# Substitutions in a nanobody designed against an actinomycete SDR oxidoreductase

The target was an NAD(P)-dependent oxidoreductase of the SDR family from Actinomycetes, possibly represented by a single domain. The site comprised a β-strand, two helices (one rich in acidic residues) and adjoining loops.

Target sequence: MRLAGRSVLVTGATGGIGGAITHDLARRGCAVIVTGRRQTHVTRLVTELGPPARGLVADLTKPEEIRDLLASADPVDVLVANAGS

Starting nanobody (VHH): EVQLLESGGGLVQPGGSLRLSCAASGRTSSALNMGWFRQAPGKGREFVATISWSGDNAYYGDSVKGRFTISRDNSKNTAYLQMNSLRAEDTAVYYCAAGRSVNPWDLTERRAAYWGQGTQVTVSS

A model of the two together, with the target as the first chain:
């Protein structure tokens, strides 16, 4: 599967492993969508990555926030489910 | 669960001004980017303006750039659209929208998580 140009949603992106994954994907030419529970952490990571990175704020333990997250994430080609809990 | 309630629409003469408000309630911390769309009769919904949570970054549609200003007051959980130099083609139902992105440019019609019911703006002599 070719990842360059793909929209990739990374869960748990603001943690250490998640941060490394998002930076690697961005370096490979992916449109990375980072998500995390805290706005300030998501904003910082998006700023570090630069365009075209997108940052979405959600608590993934809450089903309604997952639904709202997915609406704001569209489109998503690839999901990287990084364990955060 | 964010509820958006628009107000401030009405009838105004060409060249006049109106200020729309969009009050957010419920989980307002989830309404990160906020913006306005409009729909004229028989047309699709058109992007008008968006603004970041901080209020520092705003984007405008080409047809309104220079005439409309978006702002927000997070102490009141409210976004505003100041509409100046109104024209007949600005006649539409104006909808408030919000999403979960930290990026203001990321609030498109497809990506909006929350919508208001709309407020009518009519520009007529």
């Amino acid at each position: 599967m070719r990842l360059a140009g793909r929209s990739v949603l990374v869960t748990g992106a603001t943690g250490g492993i998640g941060g490394a994954i998002t930076h690697d994907l961005a370096r490979r030419g992916c449109a990375v969508i980072v998500t995390g529970r805290r706005q300030t952490h998501v904003t910082r990571l998006v700023t570090e990555l630069g365009p075209p990175a997108r940052g979405l704020v959600a608590d993934l333990t809450k089903p309604e926030e997952i639904r709202d997250l997915l609406a704001s994430a569209d489109p998503v080609d690839v999901l990287v489910a990084n364990a955060g809990s | 669960e964010v509820q958006l309630l628009e107000s401030g629409g009405g009838l105004v003469q060409p060249g006049g001004s109106l200020r729309l408000s969009c009050a957010a309630s419920g989980r307002t911390s989830s309404a990160l980017n906020m913006g306005w769309f409009r729909q004229a009769p028989g047309k699709g919904r058109e992007f008008v303006a968006t603004i970041s949570w901080s209020g520092d970054n705003a984007y405008y549609g080409d047809s309104v750039k220079g005439r409309f200003t978006i702002s927000r007051d997070n102490s009141k959980n409210t976004a505003y659209l100041q509409m100046n130099s109104l024209r007949a083609e600005d006649t539409a139902v104006y909808y408030c929208a919000a999403g979960r992105s930290v990026n203001p440019w990321d609030l498109t019609e497809r990506r909006a998580a929350y919508w208001g019911q709309g407020t009518q703006v009519t520009v007529s002599s």

Both chains are numbered sequentially, without an antibody numbering scheme. All structures and changes in binding were predicted computationally, and none was confirmed by measurement.

At the start, the nanobody's CDR3 lay along the target strand (Arg54 to Ala58) and reached the acidic helix (Glu64 to Ser72) and nearby Asp74. CDR1 approached target Glu65 and Val57, and CDR2 met Gln39 on the other helix. Each trial modified the template, meaning the best design up to that point.

## R100S

Put simply, R100S was predicted to make the nanobody bind less tightly. Arg100 in CDR3 had bridged two parts of the target, hydrogen bonding to the Val57 backbone and to Ser72, resting against Glu65 and Asp68, and forming a salt bridge with Glu65. The variant could not be placed reliably, probably because serine lacks the reach and charge to engage the acidic helix. The template was retained.

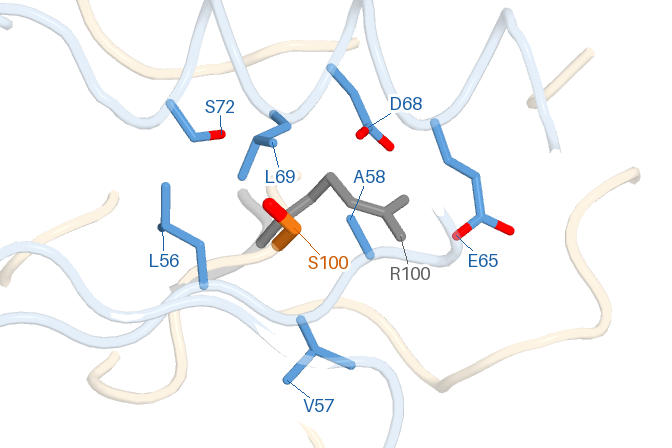
R100S near target Val57, Glu65, Asp68 and Ser72, with the old side chain gray, the new one orange and target residues blue, as in all close-ups. In every panel, a dashed line is a polar contact in that particular model; the text goes by what most predictions agree on, which may be fewer bonds.

## N103D + Y114H

The computed binding call for N103D + Y114H, both in CDR3, was a gain. Asn103 had hydrogen bonded to the backbone of target Gly55, whereas Asp103 only grazed Val46. His114 preserved the packing and hydrogen bond that tyrosine had made with target Asp68. Elsewhere, nanobody Asp106 lost its salt bridge to Arg54. These contacts did not explain the gain, and neither substitution could be credited alone. The pair was carried forward in the new template.

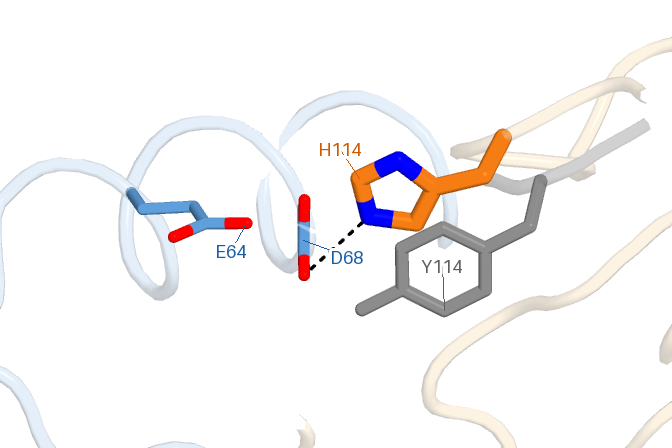
Y114H beside target Glu64 and Asp68.

## W53S + V102Q

W53S + V102Q gave a much worse predicted binder. Trp53 in CDR2 had only brushed target Gln39, while Val102 in CDR3 had rested on Val42 and Gly55 and paired with the Gly55 backbone. No dependable arrangement emerged for the variant. A longer, polar glutamine may have suited that nonpolar patch poorly, although the serine could also have contributed. The pair was discarded.

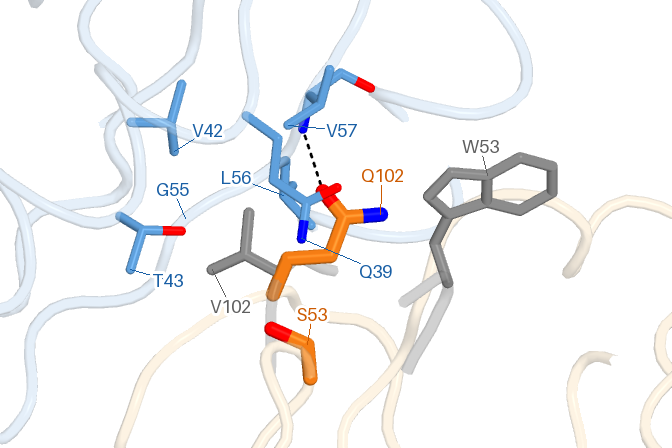
W53S and V102Q with target Gln39, Val42, Gly55 and Val57.

## R110K + R111Q

The R110K + R111Q variant was predicted to bind far more weakly than the template and was dropped. In CDR3, Arg110 had formed a salt bridge with target Asp74. Arg111 had lain against Arg54 and Ser72, bonding to Ser72 through its own backbone and also to the backbone of Asp74. The variant's position was uncertain. Lysine preserved one charge, but neither replacement had the flat guanidinium group, with its several hydrogen-bond donors, that this corner may favor.

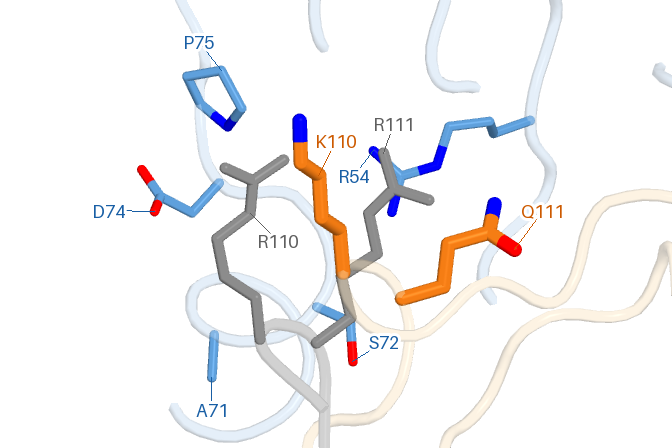
R110K and R111Q near target Arg54, Ser72 and Asp74.

## R100Y

Once R100Y was introduced, the modelled interaction weakened sharply. Tyr100 kept the backbone hydrogen bonds to target Val57 and Ser72 and bonded to Asp68, but the template's salt bridges to Glu65 and Asp68 were gone. Nanobody Ala113 and His114 also lost contact with Asp68, and a restored Asp106 salt bridge to Arg54 did not compensate. A neutral ring seemed a poor replacement for a cation between two carboxylates, and Arg100 was kept.

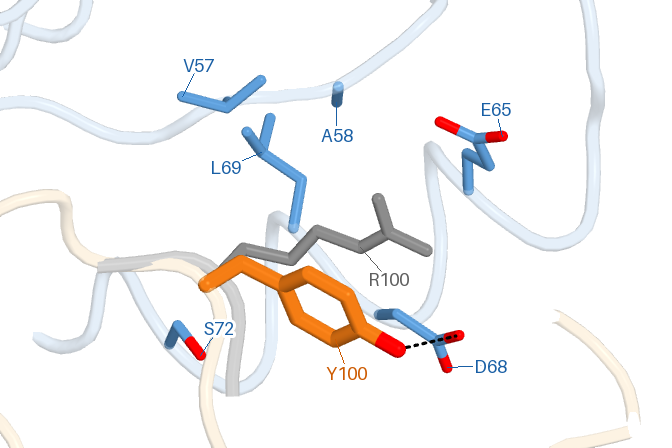
R100Y among target Val57, Glu65, Asp68 and Ser72.

## R27H

In short, R27H was predicted to leave the nanobody binding about as before. Arg27 in CDR1 had paired with target Glu65 in the starting design, but in this template it only skimmed Glu64, as did histidine. Giving up the charge apparently cost little at the rim of the site. The template was unchanged.

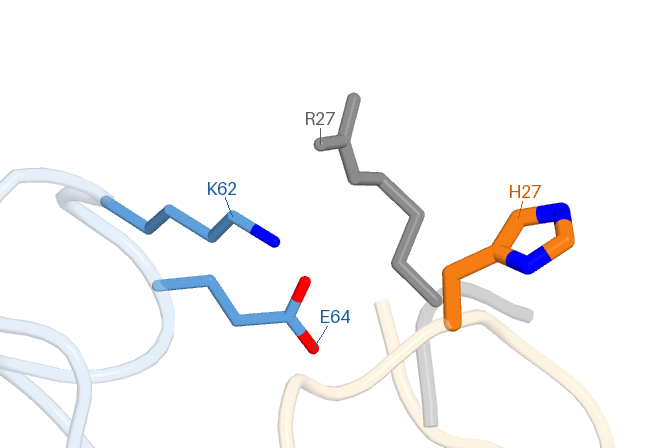
R27H near target Lys62 and Glu64.

## H114G

The predicted call for H114G was a large loss. His114 had leaned on target Asp68 and hydrogen bonded to it, and the glycine variant yielded no trustworthy complex. Tyrosine and histidine had both made these contacts, suggesting that the position needs a side chain able to cover and bond to the carboxylate. Glycine may also have loosened the end of CDR3. Histidine was retained.

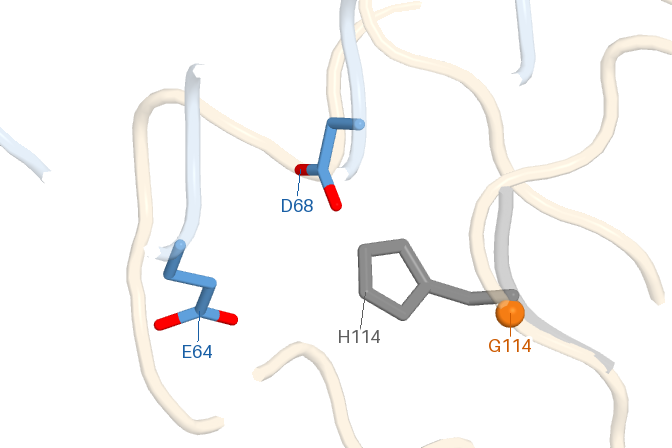
H114G overlaid on the template's pose, beside target Glu64 and Asp68.

## R27S + S29N

R27S + S29N brought essentially no change in predicted binding. In CDR1, position 27 remained in marginal contact with target Glu64, and position 29 with Glu65. With little contact to lose, this edge appeared to accept modest polar side chains. Neither substitution was adopted.

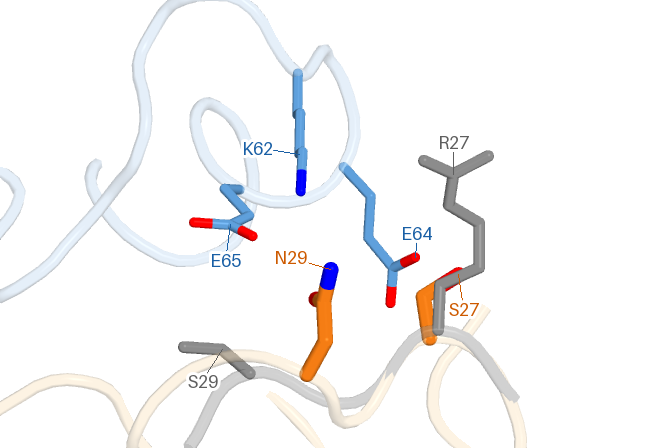
R27S and S29N near target Lys62, Glu64 and Glu65.

## R111G

The R111G variant was a much weaker predicted binder than the template, and its placement was unresolved. Glycine removed the side chain that had lain across target Arg54 and Ser72 and bonded to the Asp74 backbone. Although Arg111 sat close to the like charge of Arg54, this single substitution suggested that its contacts, or its support of the loop's shape, outweighed any repulsion. Arg111 was kept.

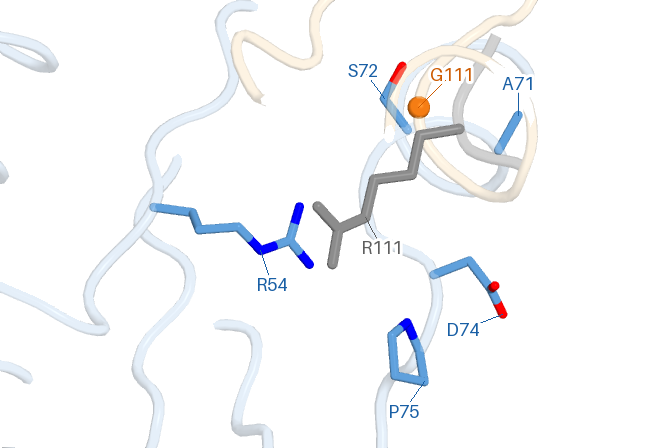
R111G superposed on the template's pose, with target Arg54, Ser72 and Asp74.

## D106E + A113P

With D106E + A113P in place, the computed interaction persisted about unaltered. In CDR3, Glu106 rested on target Arg54 as aspartate had, and Pro113 replaced alanine against Asp68. Nanobody Ser29 gained a backbone hydrogen bond to Glu65, while Arg100 lost its own to Ser72. Preserved packing and this even exchange were consistent with the result. The template stood.

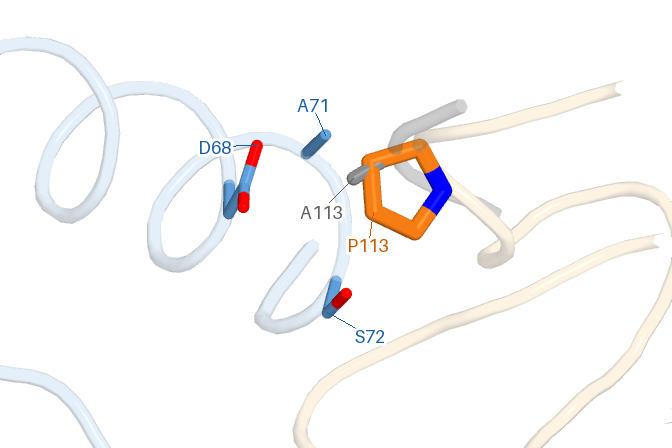
A113P beside target Asp68, Ala71 and Ser72.

## S29G + R110Y

Put simply, S29G + R110Y was expected to make the nanobody bind far less tightly. Ser29 had scarcely reached target Glu65, whereas Arg110 had formed a salt bridge with Asp74 that tyrosine cannot reproduce. No reliable binding mode was found. The lost charge was the likelier cause, though glycine may also have unsettled CDR1. Both were set aside.

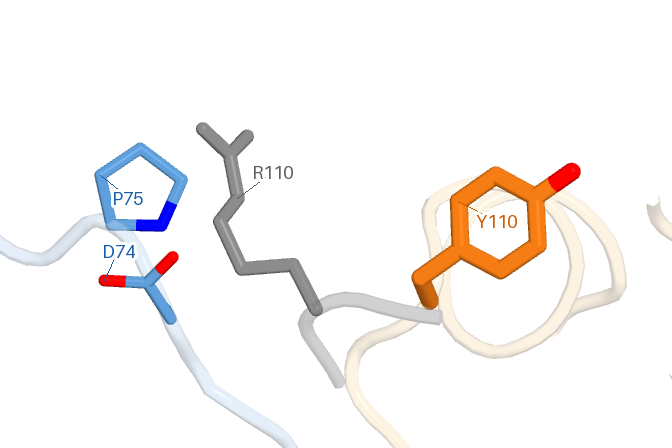
R110Y laid over the template's pose, near target Asp74 and Pro75.

## S29N + R111W

The modelled call for S29N + R111W was a large loss, with no well-defined complex, and the pair was dropped. Asn29 had been tolerated near target Glu65 alongside R27S, which pointed toward Trp111 without isolating it. A rigid indole probably could not both follow arginine's path past target Arg54 and Ser72 and bond to the Asp74 backbone.

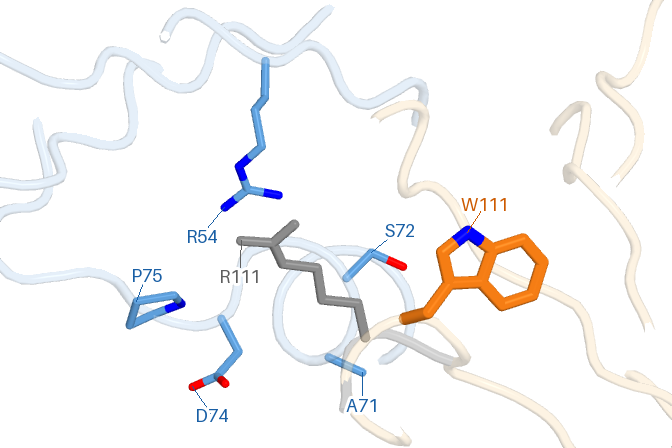
R111W overlaid on the template's pose, with target Arg54, Ser72 and Asp74.

## W53M

W53M produced a better predicted binder. Where Trp53 in CDR2 had made only glancing contact with target Gln39, methionine settled against both Gln39 and Val57. Nanobody Ser29 also gained a backbone hydrogen bond to Glu65. A slender, flexible nonpolar chain probably fitted between the target's helix and strand better than the broad ring. The variant became the template.

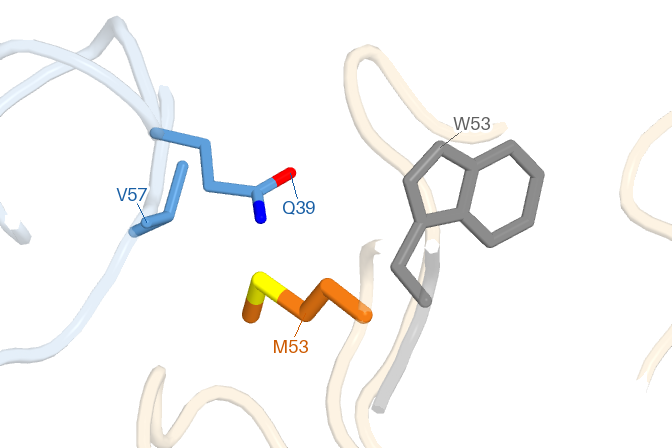
W53M with target Gln39 and Val57.

## R110Y + R111S

The R110Y + R111S variant was computed to bind much more weakly than the new template and was not kept. It removed both the Arg110 salt bridge to target Asp74 and the long Arg111 side chain lying over Arg54 and Ser72. The variant could not be positioned with confidence. Hydroxyl groups apparently could not stand in for the arginines, although the two effects were not separable.

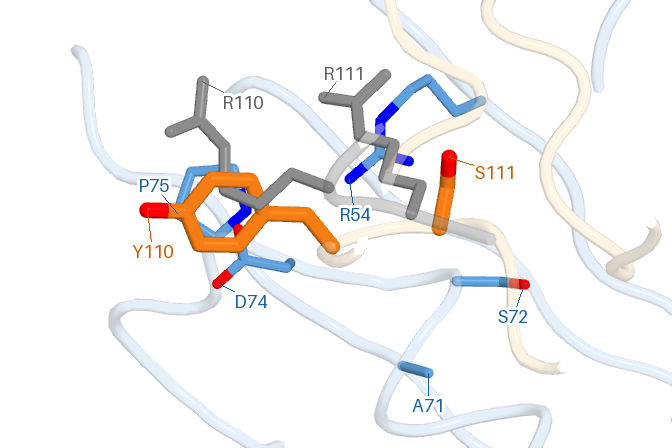
R110Y and R111S superposed on the template's pose, near target Arg54, Ser72 and Asp74.

## V102K

Once V102K was introduced, the predicted interaction weakened greatly and its geometry became uncertain. Val102 had fitted against target Val42 and Gly55 while pairing with the strand backbone. Valine is compact and favors extended backbones, whereas lysine probably forced a long, charged chain onto a nonpolar surface. This agreed with the earlier variant containing Gln102, and valine was retained.

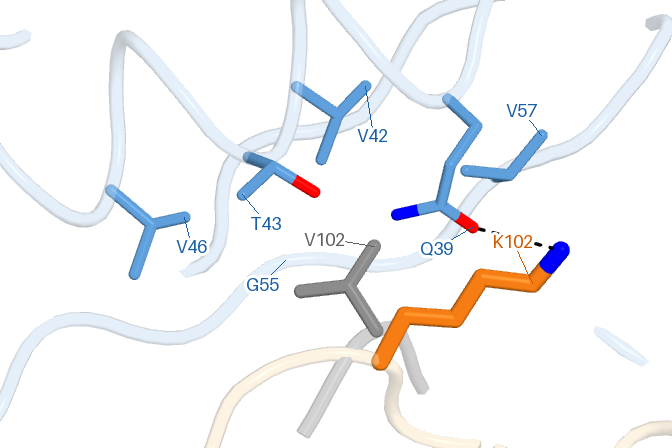
V102K facing target Val42, Val46, Gly55 and Val57.

## S29R + S101W

In short, S29R + S101W was predicted to make the nanobody bind much less tightly. In this template, Ser29 hydrogen bonded to target Glu65 through both backbone and side chain, and Ser101 in CDR3 lay lightly against Gly55, Leu56 and Ser72. The variant had no credible placement. Tryptophan may have crowded the strand pairing, or arginine may have disrupted the close approach to Glu65. Both serines were kept.

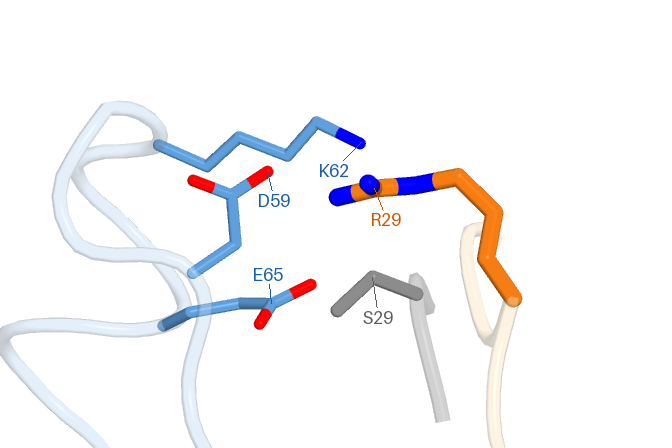
S29R laid over the template's pose, near target Asp59, Lys62 and Glu65.

## R100W

The computed call for R100W was a large loss, and the complex was poorly defined. Tryptophan could not supply the salt bridges that Arg100 made with target Glu65 and Asp68. Small, polar and aromatic replacements had all fared worse here, implying that positive charge on a long side chain mattered more than bulk. The template was retained.

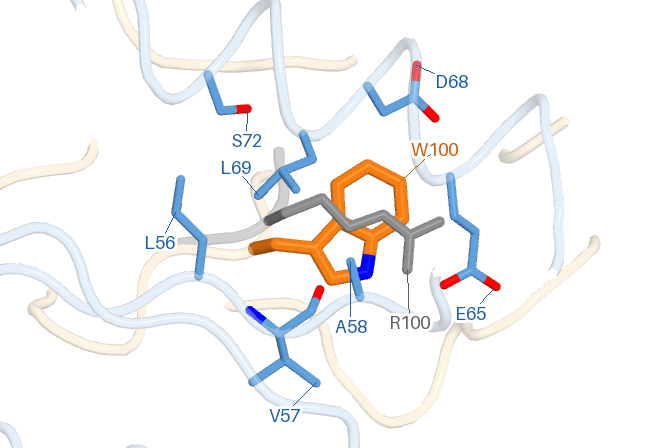
R100W among target Val57, Glu65, Asp68 and Ser72.

## T28I + R110S

T28I + R110S gave a far worse predicted binder, which could not be located reliably on the target. Thr28 in CDR1 had only grazed target Glu65, while serine at 110 was too short and uncharged to replace the salt bridge to Asp74. That loss was the more plausible cause, but an effect of isoleucine was not excluded. The pair was discarded.

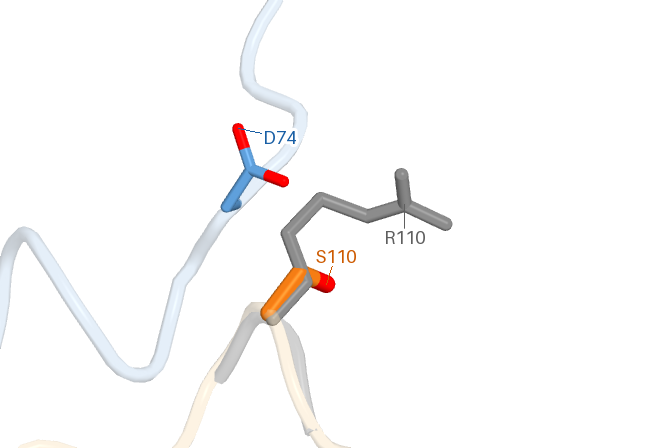
R110S overlaid on the template's pose, beside target Asp74.

## W53M + N103D + Y114H

The best design overall carried W53M + N103D + Y114H. It was predicted to bind far better than the starting nanobody, with a confidently modelled interface that also included a salt bridge from framework Glu1 to target Arg67.

Final nanobody: EVQLLESGGGLVQPGGSLRLSCAASGRTSSALNMGWFRQAPGKGREFVATISMSGDNAYYGDSVKGRFTISRDNSKNTAYLQMNSLRAEDTAVYYCAAGRSVDPWDLTERRAAHWGQGTQVTVSS

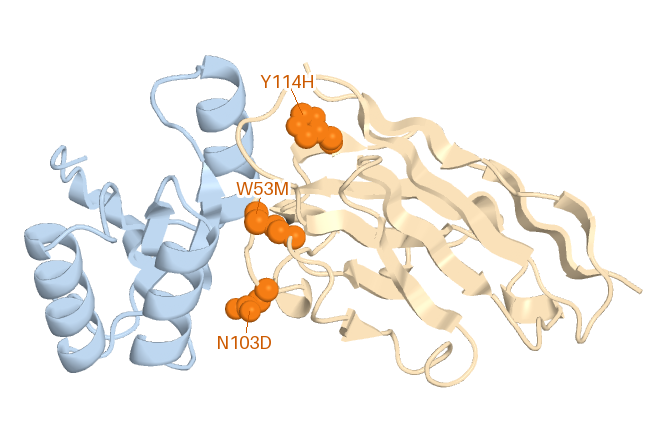
The final complex, with the target pale blue, the nanobody pale orange and side chains that differ from the start as orange spheres.

For this target, the predictions favored a CDR3 that paired with the strand backbone at Gly55 and Val57 and offered positive charge to the acidic residues alongside. Nanobody position 100 called for arginine, reaching target Glu65 and Asp68. Position 102 suited a compact nonpolar residue against Val42 and Gly55, and position 114 a hydrogen-bonding ring against Asp68. Arg111 was favored across target Arg54 and Ser72, and probably Arg110 opposite Asp74, although Arg110 was never changed alone. In CDR2, flexible methionine at 53 was preferred to tryptophan against target Gln39 and Val57.

Nanobody position 27 tolerated small changes in chemistry, as did 106 and 113 when altered together, and a salt bridge to target Arg54 appeared dispensable. The predictions argued against replacing any CDR3 arginine, placing long polar or charged chains at 102, or removing the side chain at 114. Less certainly, they also disfavored bulky residues in place of Ser29 and Ser101.